# Designing a minibinder for the head-closure protein

Our target is the head-closure protein.

Target sequence: MTGFIDFASDFADMMIKHKGLRYCASTKDADGRSIPSASREFTFKGTHPQPAGQNDLRMLAEGSTPSSAIVIHSVQKLNITDNGKKGDVVIWDCEKYIVVQSNRRTGHHRNLLRKVQAGE

Starting minibinder: SNLSLKERKKLARKRLKYLKKKEKRLLKRAEKEYAKNGPYIGGYTLEEVKNDIREVFSYPMKMAKKIINQ

A model of the two together, with the target as the first chain:
């Protein structure tokens, strides 16, 4: 086990409060039809969003630009986009960013987010 | 919010100095912990841990420098 950097203590003064949306699992009505996933607001502490790096952009869909992707290091775990389940959405600067990758470190999480597209 | 540009620059210089010092301390701590405890679990290298530290500090430092150079 490592004596890893304690994210809550060592990075505390660089953390800001973020607002996010967390989606529930789909449910069915009495007729068996899928009900659209509801979301719930939540808050978490994380670094100020910063532009994604070149290595991050290579992991995203072709044509992604630096202006469409951000990195946030968070104390709390954020849910990733996974097969059929929408990941957490972070609201920043009047834009929505969906978590597409979250790398767990000892004591914190590095999150890559992309801007939510129109019609998504 | 009512701070002048001069006052904001002064605070940004103080913050930049603090950030540089803290980043240096944390990078050294990572090296010491690696030397003491050996490789990190989960396949993370010492250089990957140090890059995370650099990344966390790089943006706030860049923003402070931006204010200083206004």
């Amino acid at each position: 086990m490592t004596g890893f950097i304690d994210f809550a203590s060592d990075f505390a003064d660089m953390m800001i409060k973020h607002k996010g949306l967390r989606y529930c699992a789909s449910t069915k009505d009495a007729d068996g039809r899928s009900i659209p996933s509801a979301s719930r607001e939540f808050t978490f502490k994380g670094t100020h969003p910063q532009p994604a790096g070149q290595n991050d952009l290579r992991m995203l869909a072709e044509g992604s630009t630096p202006s469409s992707a951000i990195v946030i290091h968070s104390v709390q775990k954020l849910n990733i986009t996974d097969n059929g389940k929408k990941g957490d959405v972070v609201i920043w600067d009047c834009e929505k960013y969906i978590v597409v990758q979250s790398n767990r470190r000892t004591g914190h999480h590095r999150n890559l987010l992309r801007k939510v597209q129109a019609g998504e | 919010s009512n701070l002048s540009l001069k006052e904001r620059k002064k605070l940004a210089r103080k913050r930049l100095k603090y950030l540089k010092k803290k980043e240096k301390r944390l990078l050294k701590r990572a090296e010491k912990e690696y030397a003491k405890n050996g490789p990190y679990i989960g396949g993370y290298t010492l250089e990957e841990v140090k890059n995370d530290i650099r990344e966390v500090f790089s943006y706030p430092m860049k923003m402070a420098k931006k204010i200083i150079n206004q």

Every structure and binding effect we discuss is inferred by computation, not measured.

## Round 1

We begin by changing the binder's leucine 26 to arginine and tyrosine 59 to tryptophan. Leu26 rests against the target's Asp10 and Phe11, and Tyr59 against its His48, Gln50 and Pro51.

Predicted affinity falls, so the starting design remains the incumbent. Trp59 keeps tyrosine's partners, while Arg26 hydrogen-bonds to the target's Asp10 backbone but leaves Phe11. Losing that hydrophobic contact may be the cost, though we cannot separate the changes.

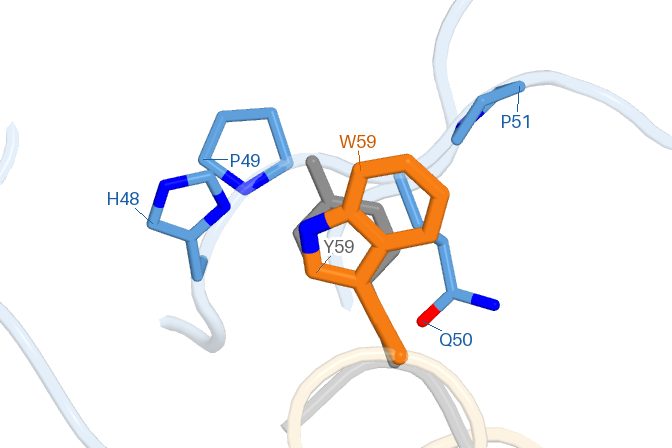
Tyrosine 59 to tryptophan, with the old side chain gray, the new one orange, and the target's His48, Pro49, Gln50 and Pro51 blue. Throughout, dashed lines are the polar contacts of just the one model drawn; some don't hold up in repeat predictions, and the text doesn't count them.

## Round 2

Next come proline 39 to alanine and glutamate 55 to tryptophan. Pro39, in the binder's loop, has no lasting partner. Glu55, on the second helix, hydrogen-bonds to the target's His73 and pairs with its Arg110, although its like-charged Asp56 is close.

The pair lowers predicted affinity and is dropped. Ala39 grazes the target's Phe4, and Trp55 settles against its Gln50 and Pro51. That packing probably cannot replace the salt bridge.

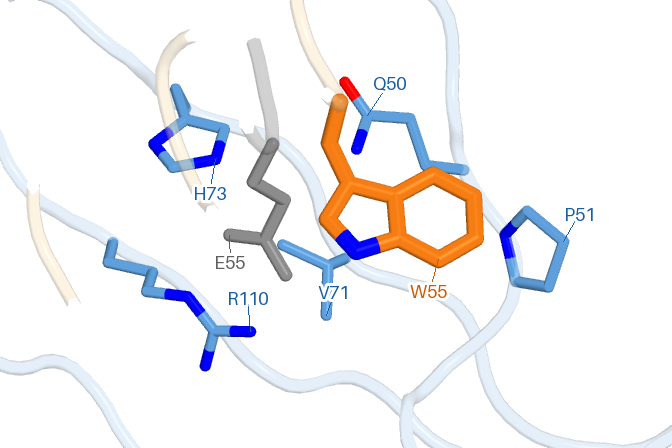
Glutamate 55 to tryptophan, with the target's Gln50, Pro51, His73 and Arg110.

## Round 3

Now take tyrosine 18 to histidine and glutamate 55 to serine. Tyr18, on the first helix, lies against the target's Asp13 and hydrogen-bonds to it; Glu55 engages the target's His73 and Arg110.

Predicted affinity falls, and the incumbent stays. His18 only brushes the target's Asp13, as Ser55 does its Gln50 and His73. Both replacements seem too short to maintain the old bonds.

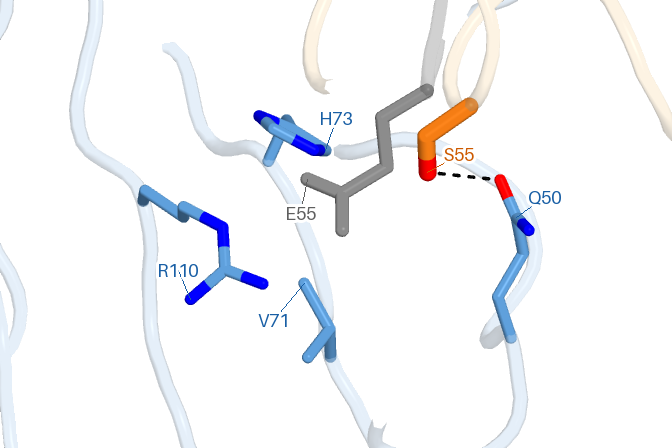
Glutamate 55 to serine, beside the target's Gln50, His73 and Arg110.

## Round 4

Consider tyrosine 44 to phenylalanine in the loop, with aspartate 52 to glutamine on the second helix. Both old residues lean on the target's Arg105, and Asp52 forms a salt bridge with it.

Predicted affinity rises, giving us a new incumbent. Phe44 spreads across the target's Arg104, Arg105 and Thr106, while Gln52 trades the salt bridge for hydrogen bonds to that threonine's backbone and side chain. The broader packing, the new bonds, or both could be responsible.

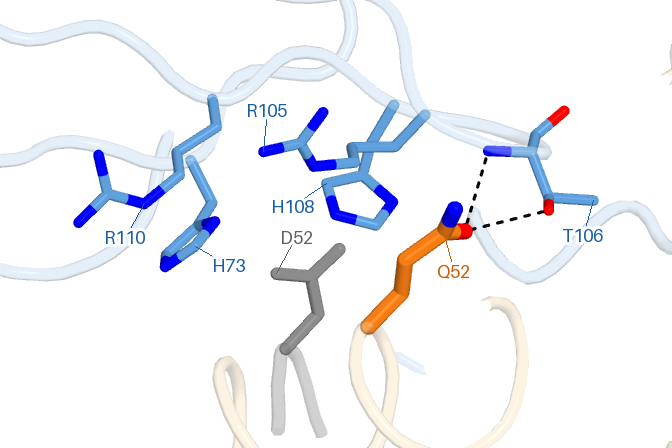
Aspartate 52 to glutamine, with the target's His73, Arg105, Thr106 and His108.

## Round 5

We change lysine 22 to serine and tyrosine 59 to serine. Lys22, on the first helix, bonds to the target's Asp10 backbone and pairs with its Asp13. Tyr59 covers the target's Gln50 and Pro51.

Here predicted affinity falls, and neither change stays. Ser22 has no stable contact, and Ser59 retains only the target's Gln50. Small side chains probably leave too much of this surface unengaged.

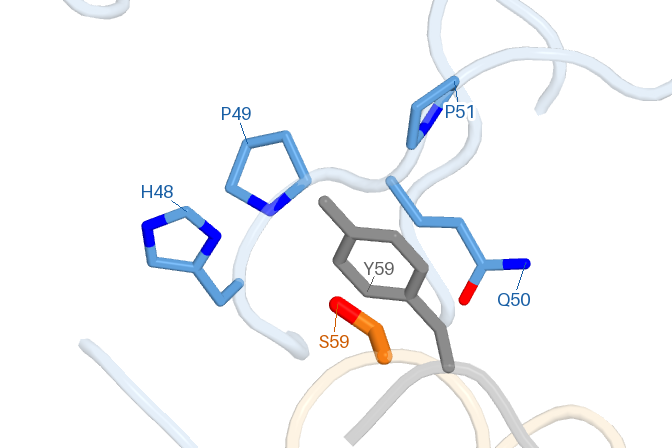
Tyrosine 59 to serine, next to the target's His48, Gln50 and Pro51.

## Round 6

This round combines alanine 30 to proline with glutamine 52 to glutamate. Ala30 skims the target's Ile5; Gln52 rests on its Arg105 and bonds to its Thr106.

The incumbent holds, because predicted affinity falls. Glu52 preserves those interactions, and Pro30 grazes the target's Phe4, so the contacts explain little. Proline lacks a backbone amide hydrogen and may disturb the first helix, but glutamate could contribute too.

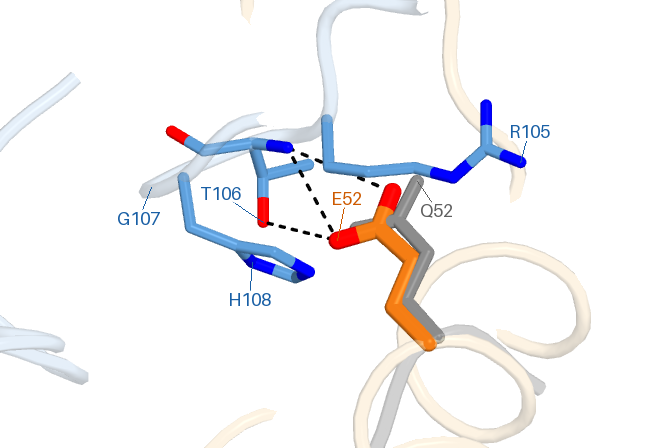
Glutamine 52 to glutamate, alongside the target's Arg105, Thr106 and His108.

## Round 7

Here is a single change, glutamate 33 to aspartate. In the incumbent, this first-helix residue touches the target's Ile5.

Predicted affinity is essentially unchanged, so we keep glutamate. Asp33 meets the target's Gly3 and hydrogen-bonds to its Phe4 backbone, apparently an even trade.

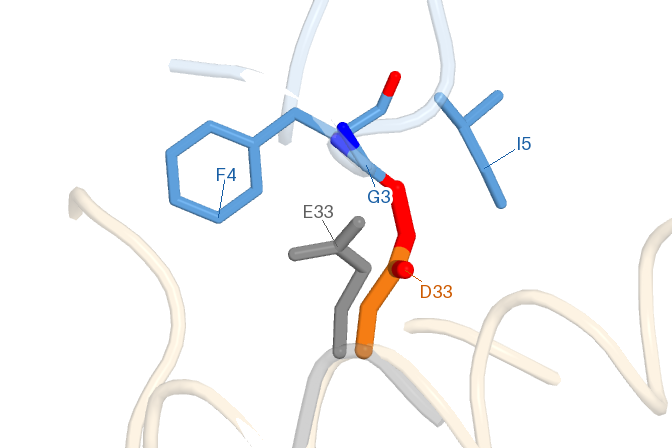
Glutamate 33 to aspartate, near the target's Gly3, Phe4 and Ile5.

## Round 8

What about glutamate 55 to arginine? Glu55 sits against the target's His73 and Arg110, forming a salt bridge with the latter.

Predicted affinity falls sharply, and the change is discarded. Arg55 loses those contacts and brings a positive charge near the target's Arg105. We have likely exchanged attraction for repulsion, and this time the effect belongs to one position.

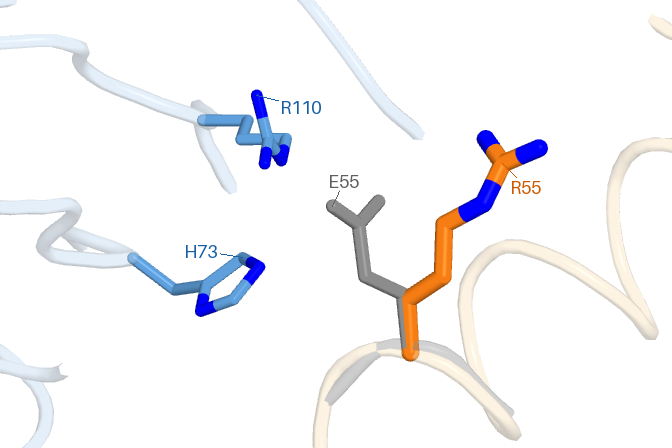
Glutamate 55 to arginine, with the target's His73 and Arg110.

## Round 9

We try leucine 19 to alanine and glutamine 52 to aspartate. Leu19, on the first helix, just reaches the target's Met14; Gln52 contacts its Arg105 and Thr106.

Predicted affinity holds about level, and the incumbent remains. Ala19 loses touch, while Asp52 regains the salt bridge to the target's Arg105 and bonds to its His108. Aspartate thus looks comparable to glutamine here, hinting that Phe44 mattered in round 4.

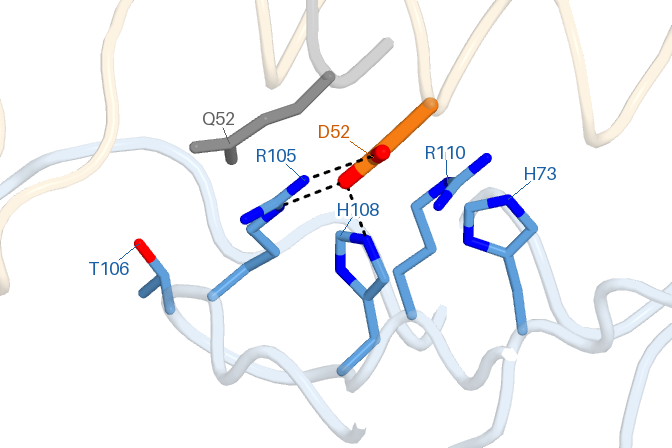
Glutamine 52 to aspartate, among the target's His73, Arg105, Thr106 and His108.

## Round 10

Now we change glutamate 33 to tyrosine. Remember that Glu33 lies against the target's Ile5.

With this change predicted affinity rises, and Tyr33 joins the incumbent. It contacts the target's Met1 and Phe4 and hydrogen-bonds to its Thr2 backbone. The binder's Ala30, Tyr34 and Val49 also gather around that phenylalanine. An aromatic ring plausibly suits this largely nonpolar stretch better than an acid does.

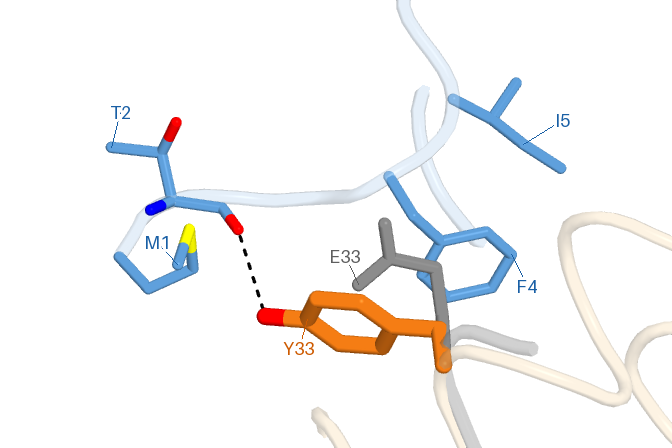
Glutamate 33 to tyrosine, with the target's Met1, Thr2, Phe4 and Ile5.

## Round 11

Next is lysine 66 to glutamate, late in the second helix. Lys66 makes no persistent contact with the target.

Predicted affinity hardly moves, and lysine stays. Glu66 finds no partner either, which is probably why this charge reversal is tolerated.

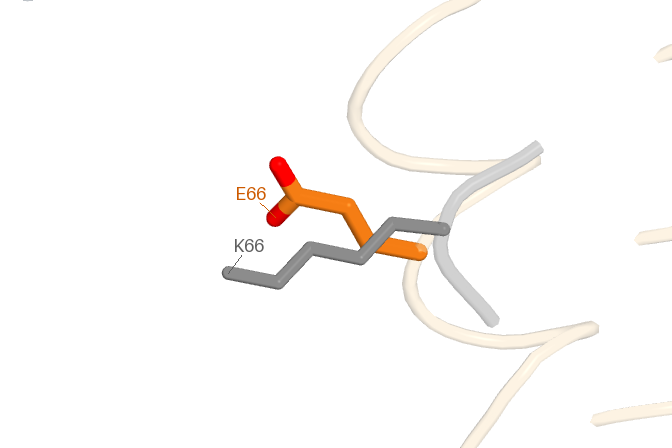
Lysine 66 to glutamate, with no target residue near enough to draw.

## Round 12

We pair phenylalanine 44 to isoleucine with glutamine 52 to glutamate. Phe44 lies along the target's Arg104 and Arg105, while Gln52 touches its Arg105 and bonds to its Thr106.

The result is a steep fall in predicted affinity, so we keep the incumbent. Ile44 only grazes the target's Thr106; Glu52 stays against its Arg105 but loses the hydrogen bonds. Glutamate kept those bonds beside Phe44 in round 6, so the flat ring may both cover the arginines and steady this region.

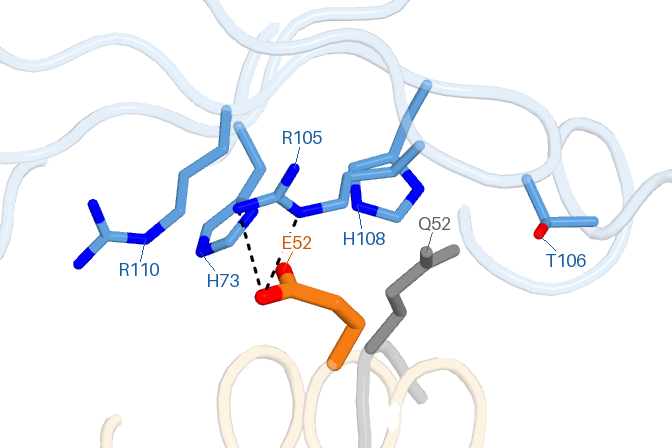
Glutamine 52 to glutamate, with the target's His73, Arg105, Thr106 and His108.

## Round 13

On the first helix, we change arginine 29 to phenylalanine. Arg29 bonds to the target's Phe4 backbone and forms a salt bridge with its Asp10.

Predicted affinity stays about the same, and the change is not adopted. Phe29 rests on the target's Ile5, so nonpolar packing may offset the lost polar interactions.

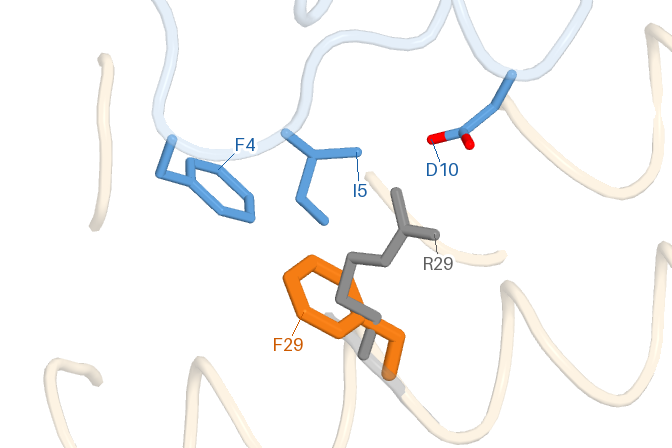
Arginine 29 to phenylalanine, beside the target's Phe4, Ile5 and Asp10.

## Round 14

Take phenylalanine 44 to histidine together with glutamate 55 to tryptophan. Phe44 covers the target's Arg104 and Arg105, and Glu55 engages its His73 and Arg110.

Predicted affinity falls a long way, leaving the incumbent in place. The binder cannot be positioned reliably, so we have no new contacts to interpret. Perhaps disturbing both holds on this basic patch is too much.

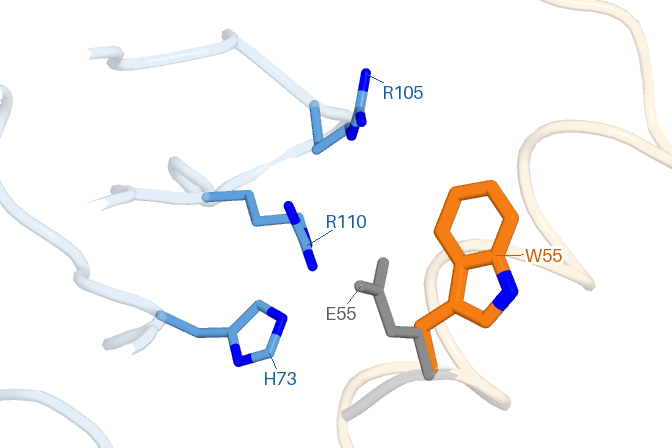
Glutamate 55 to tryptophan, with the target's His73, Arg105 and Arg110.

## Round 15

The changes are tyrosine 33 to phenylalanine and glycine 42 to glutamate. Tyr33 touches the target's Met1 and Phe4 and bonds to its Thr2. In the loop, Gly42 uses its backbone to hydrogen-bond to the target's Arg104.

We see little difference in predicted affinity and carry neither forward. Phe33 still meets the target's Phe4, and Glu42 keeps the backbone bond. This suggests the ring at 33 matters more than its hydroxyl.

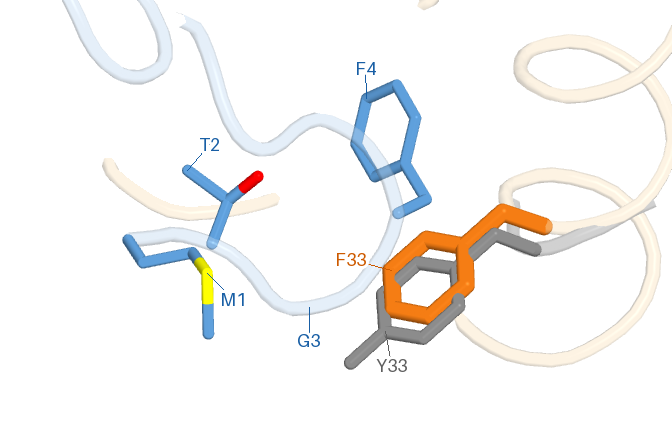
Tyrosine 33 to phenylalanine, near the target's Met1, Thr2, Gly3 and Phe4.

## Round 16

On the second helix, we change valine 49 to arginine and phenylalanine 57 to methionine. Val49 touches the target's Phe4, and Phe57 its Phe11 and Met14.

Predicted affinity falls heavily, and both are rejected. Met57 keeps the same neighbours, while Arg49 reaches the target's Ile5 and Thr106. The target's Phe4 loses contact with binder positions 30, 34 and 49. A long, charged residue may disrupt that nonpolar cluster, though losing the ring at 57 could also hurt.

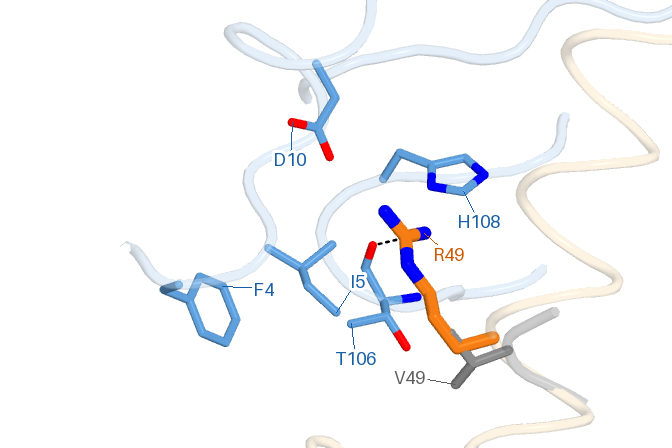
Valine 49 to arginine, with the target's Phe4, Ile5 and Thr106.

## Round 17

Now come glutamine 52 to serine and tyrosine 59 to leucine. Gln52 engages the target's Arg105 and Thr106, and Tyr59 its Gln50 and Pro51.

Predicted affinity falls below that of the incumbent, which stays. Ser52 makes only glancing contact with the target's Arg105 and His108, while Leu59 exchanges the target's Pro51 for His48. Lost hydrogen bonds, the missing ring, or both may explain it.

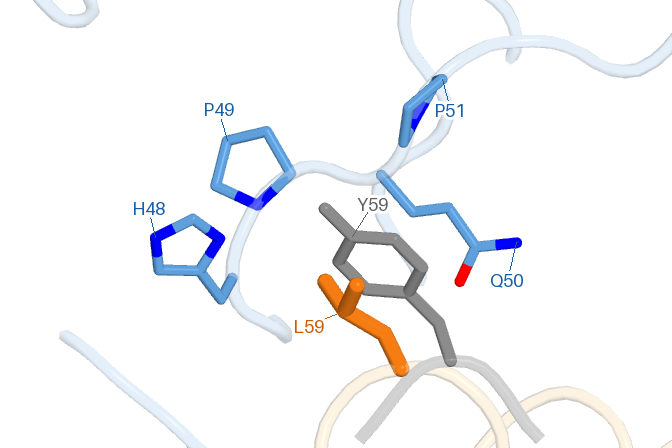
Tyrosine 59 to leucine, alongside the target's His48, Gln50 and Pro51.

## Round 18

We change tyrosine 33 to glutamate and glutamine 52 to aspartate. Tyr33 contacts the target's Met1, Thr2 and Phe4; Gln52 contacts its Arg105 and Thr106.

The fall in predicted affinity is large, and the incumbent stands. Glu33 returns to the target's Ile5, and the binder's Ala30 and Tyr34 release the target's Phe4. Asp52 bonds to the target's Arg105 and His108. Since aspartate was tolerated in round 9, losing the ring is the likelier cause, though the changes may compound.

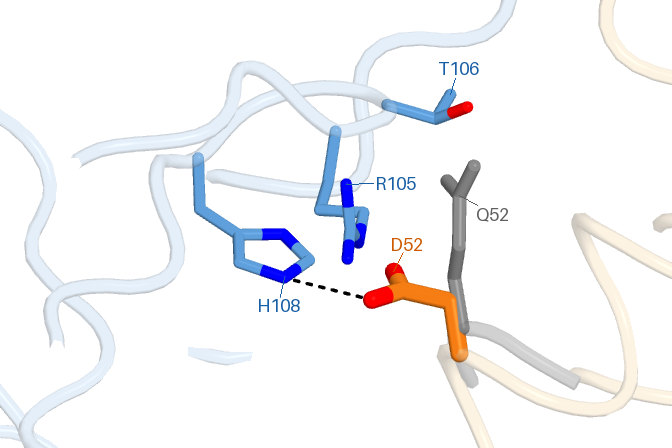
Glutamine 52 to aspartate, beside the target's Arg105, Thr106 and His108.

## Round 19

Consider arginine 29 to lysine and asparagine 37 to leucine, both on the first helix. Arg29 bonds to the target's Phe4 backbone and pairs with its Asp10; Asn37 has no regular target partner.

Predicted affinity rises, and this becomes the incumbent. Lys29 keeps the salt bridge, bonds to the target's Asp6 backbone and lies against its Phe7, as the binder's Leu26 now does. Tyr33 leaves the target's Phe4 and, with the binder's Tyr34, meets the target's Ile5. Leu37 makes no lasting contact but may favor the helix, so either change could drive the repacking.

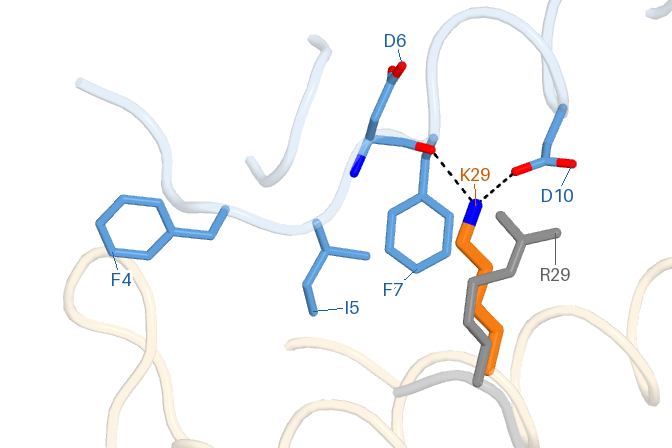
Arginine 29 to lysine, with the target's Phe4, Asp6, Phe7 and Asp10.

## What this target wants

Our best design comes from round 19: SNLSLKERKKLARKRLKYLKKKEKRLLKKAEKYYAKLGPYIGGFTLEEVKNQIREVFSYPMKMAKKIINQ

It carries Lys29, Tyr33, Leu37, Phe44 and Gln52. Its predicted affinity is far above the starting design's, and its interface is modelled with confidence.

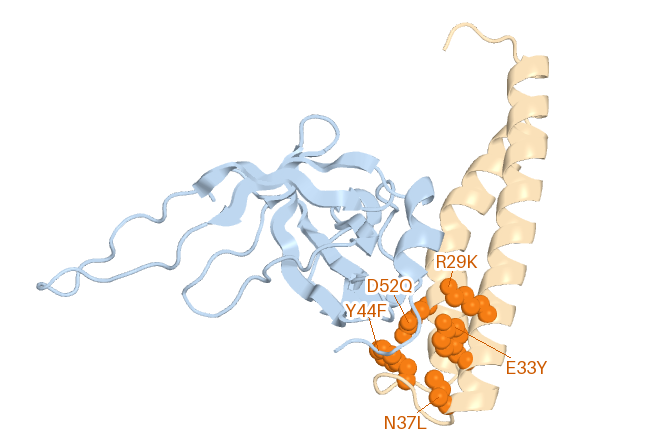
The final complex, with the target pale blue, the binder pale orange, and side chains that differ from the start as orange spheres.

Along the binder's first helix, the predictions favor an aromatic ring at 33 against the target's nonpolar N-terminal stretch. The binder's Tyr18, Lys22, Arg25 and Lys29 supply hydrogen bonds or positive charges for the target's Asp10 and Asp13, although position 29 also accepts phenylalanine.

In the middle, the binder's Leu26, Val49, Ile53, Val56 and Phe57 form a hydrophobic face over the target's Phe7, Phe11 and Met14, while Tyr59 covers the target's Gln50 and Pro51. Our evidence here comes from modelled contacts and paired changes only.

At the target's basic patch of Arg104, Arg105 and Arg110, the predictions favor a binder with phenylalanine at 44, glutamate at 55, and a hydrogen-bonding residue at 52, either glutamine or possibly aspartate.

The clearest thing they tell us to avoid is arginine at 55. They also lean against acids at 33, arginine in the hydrophobic face, proline within the first helix, and trimming contact residues down to serine.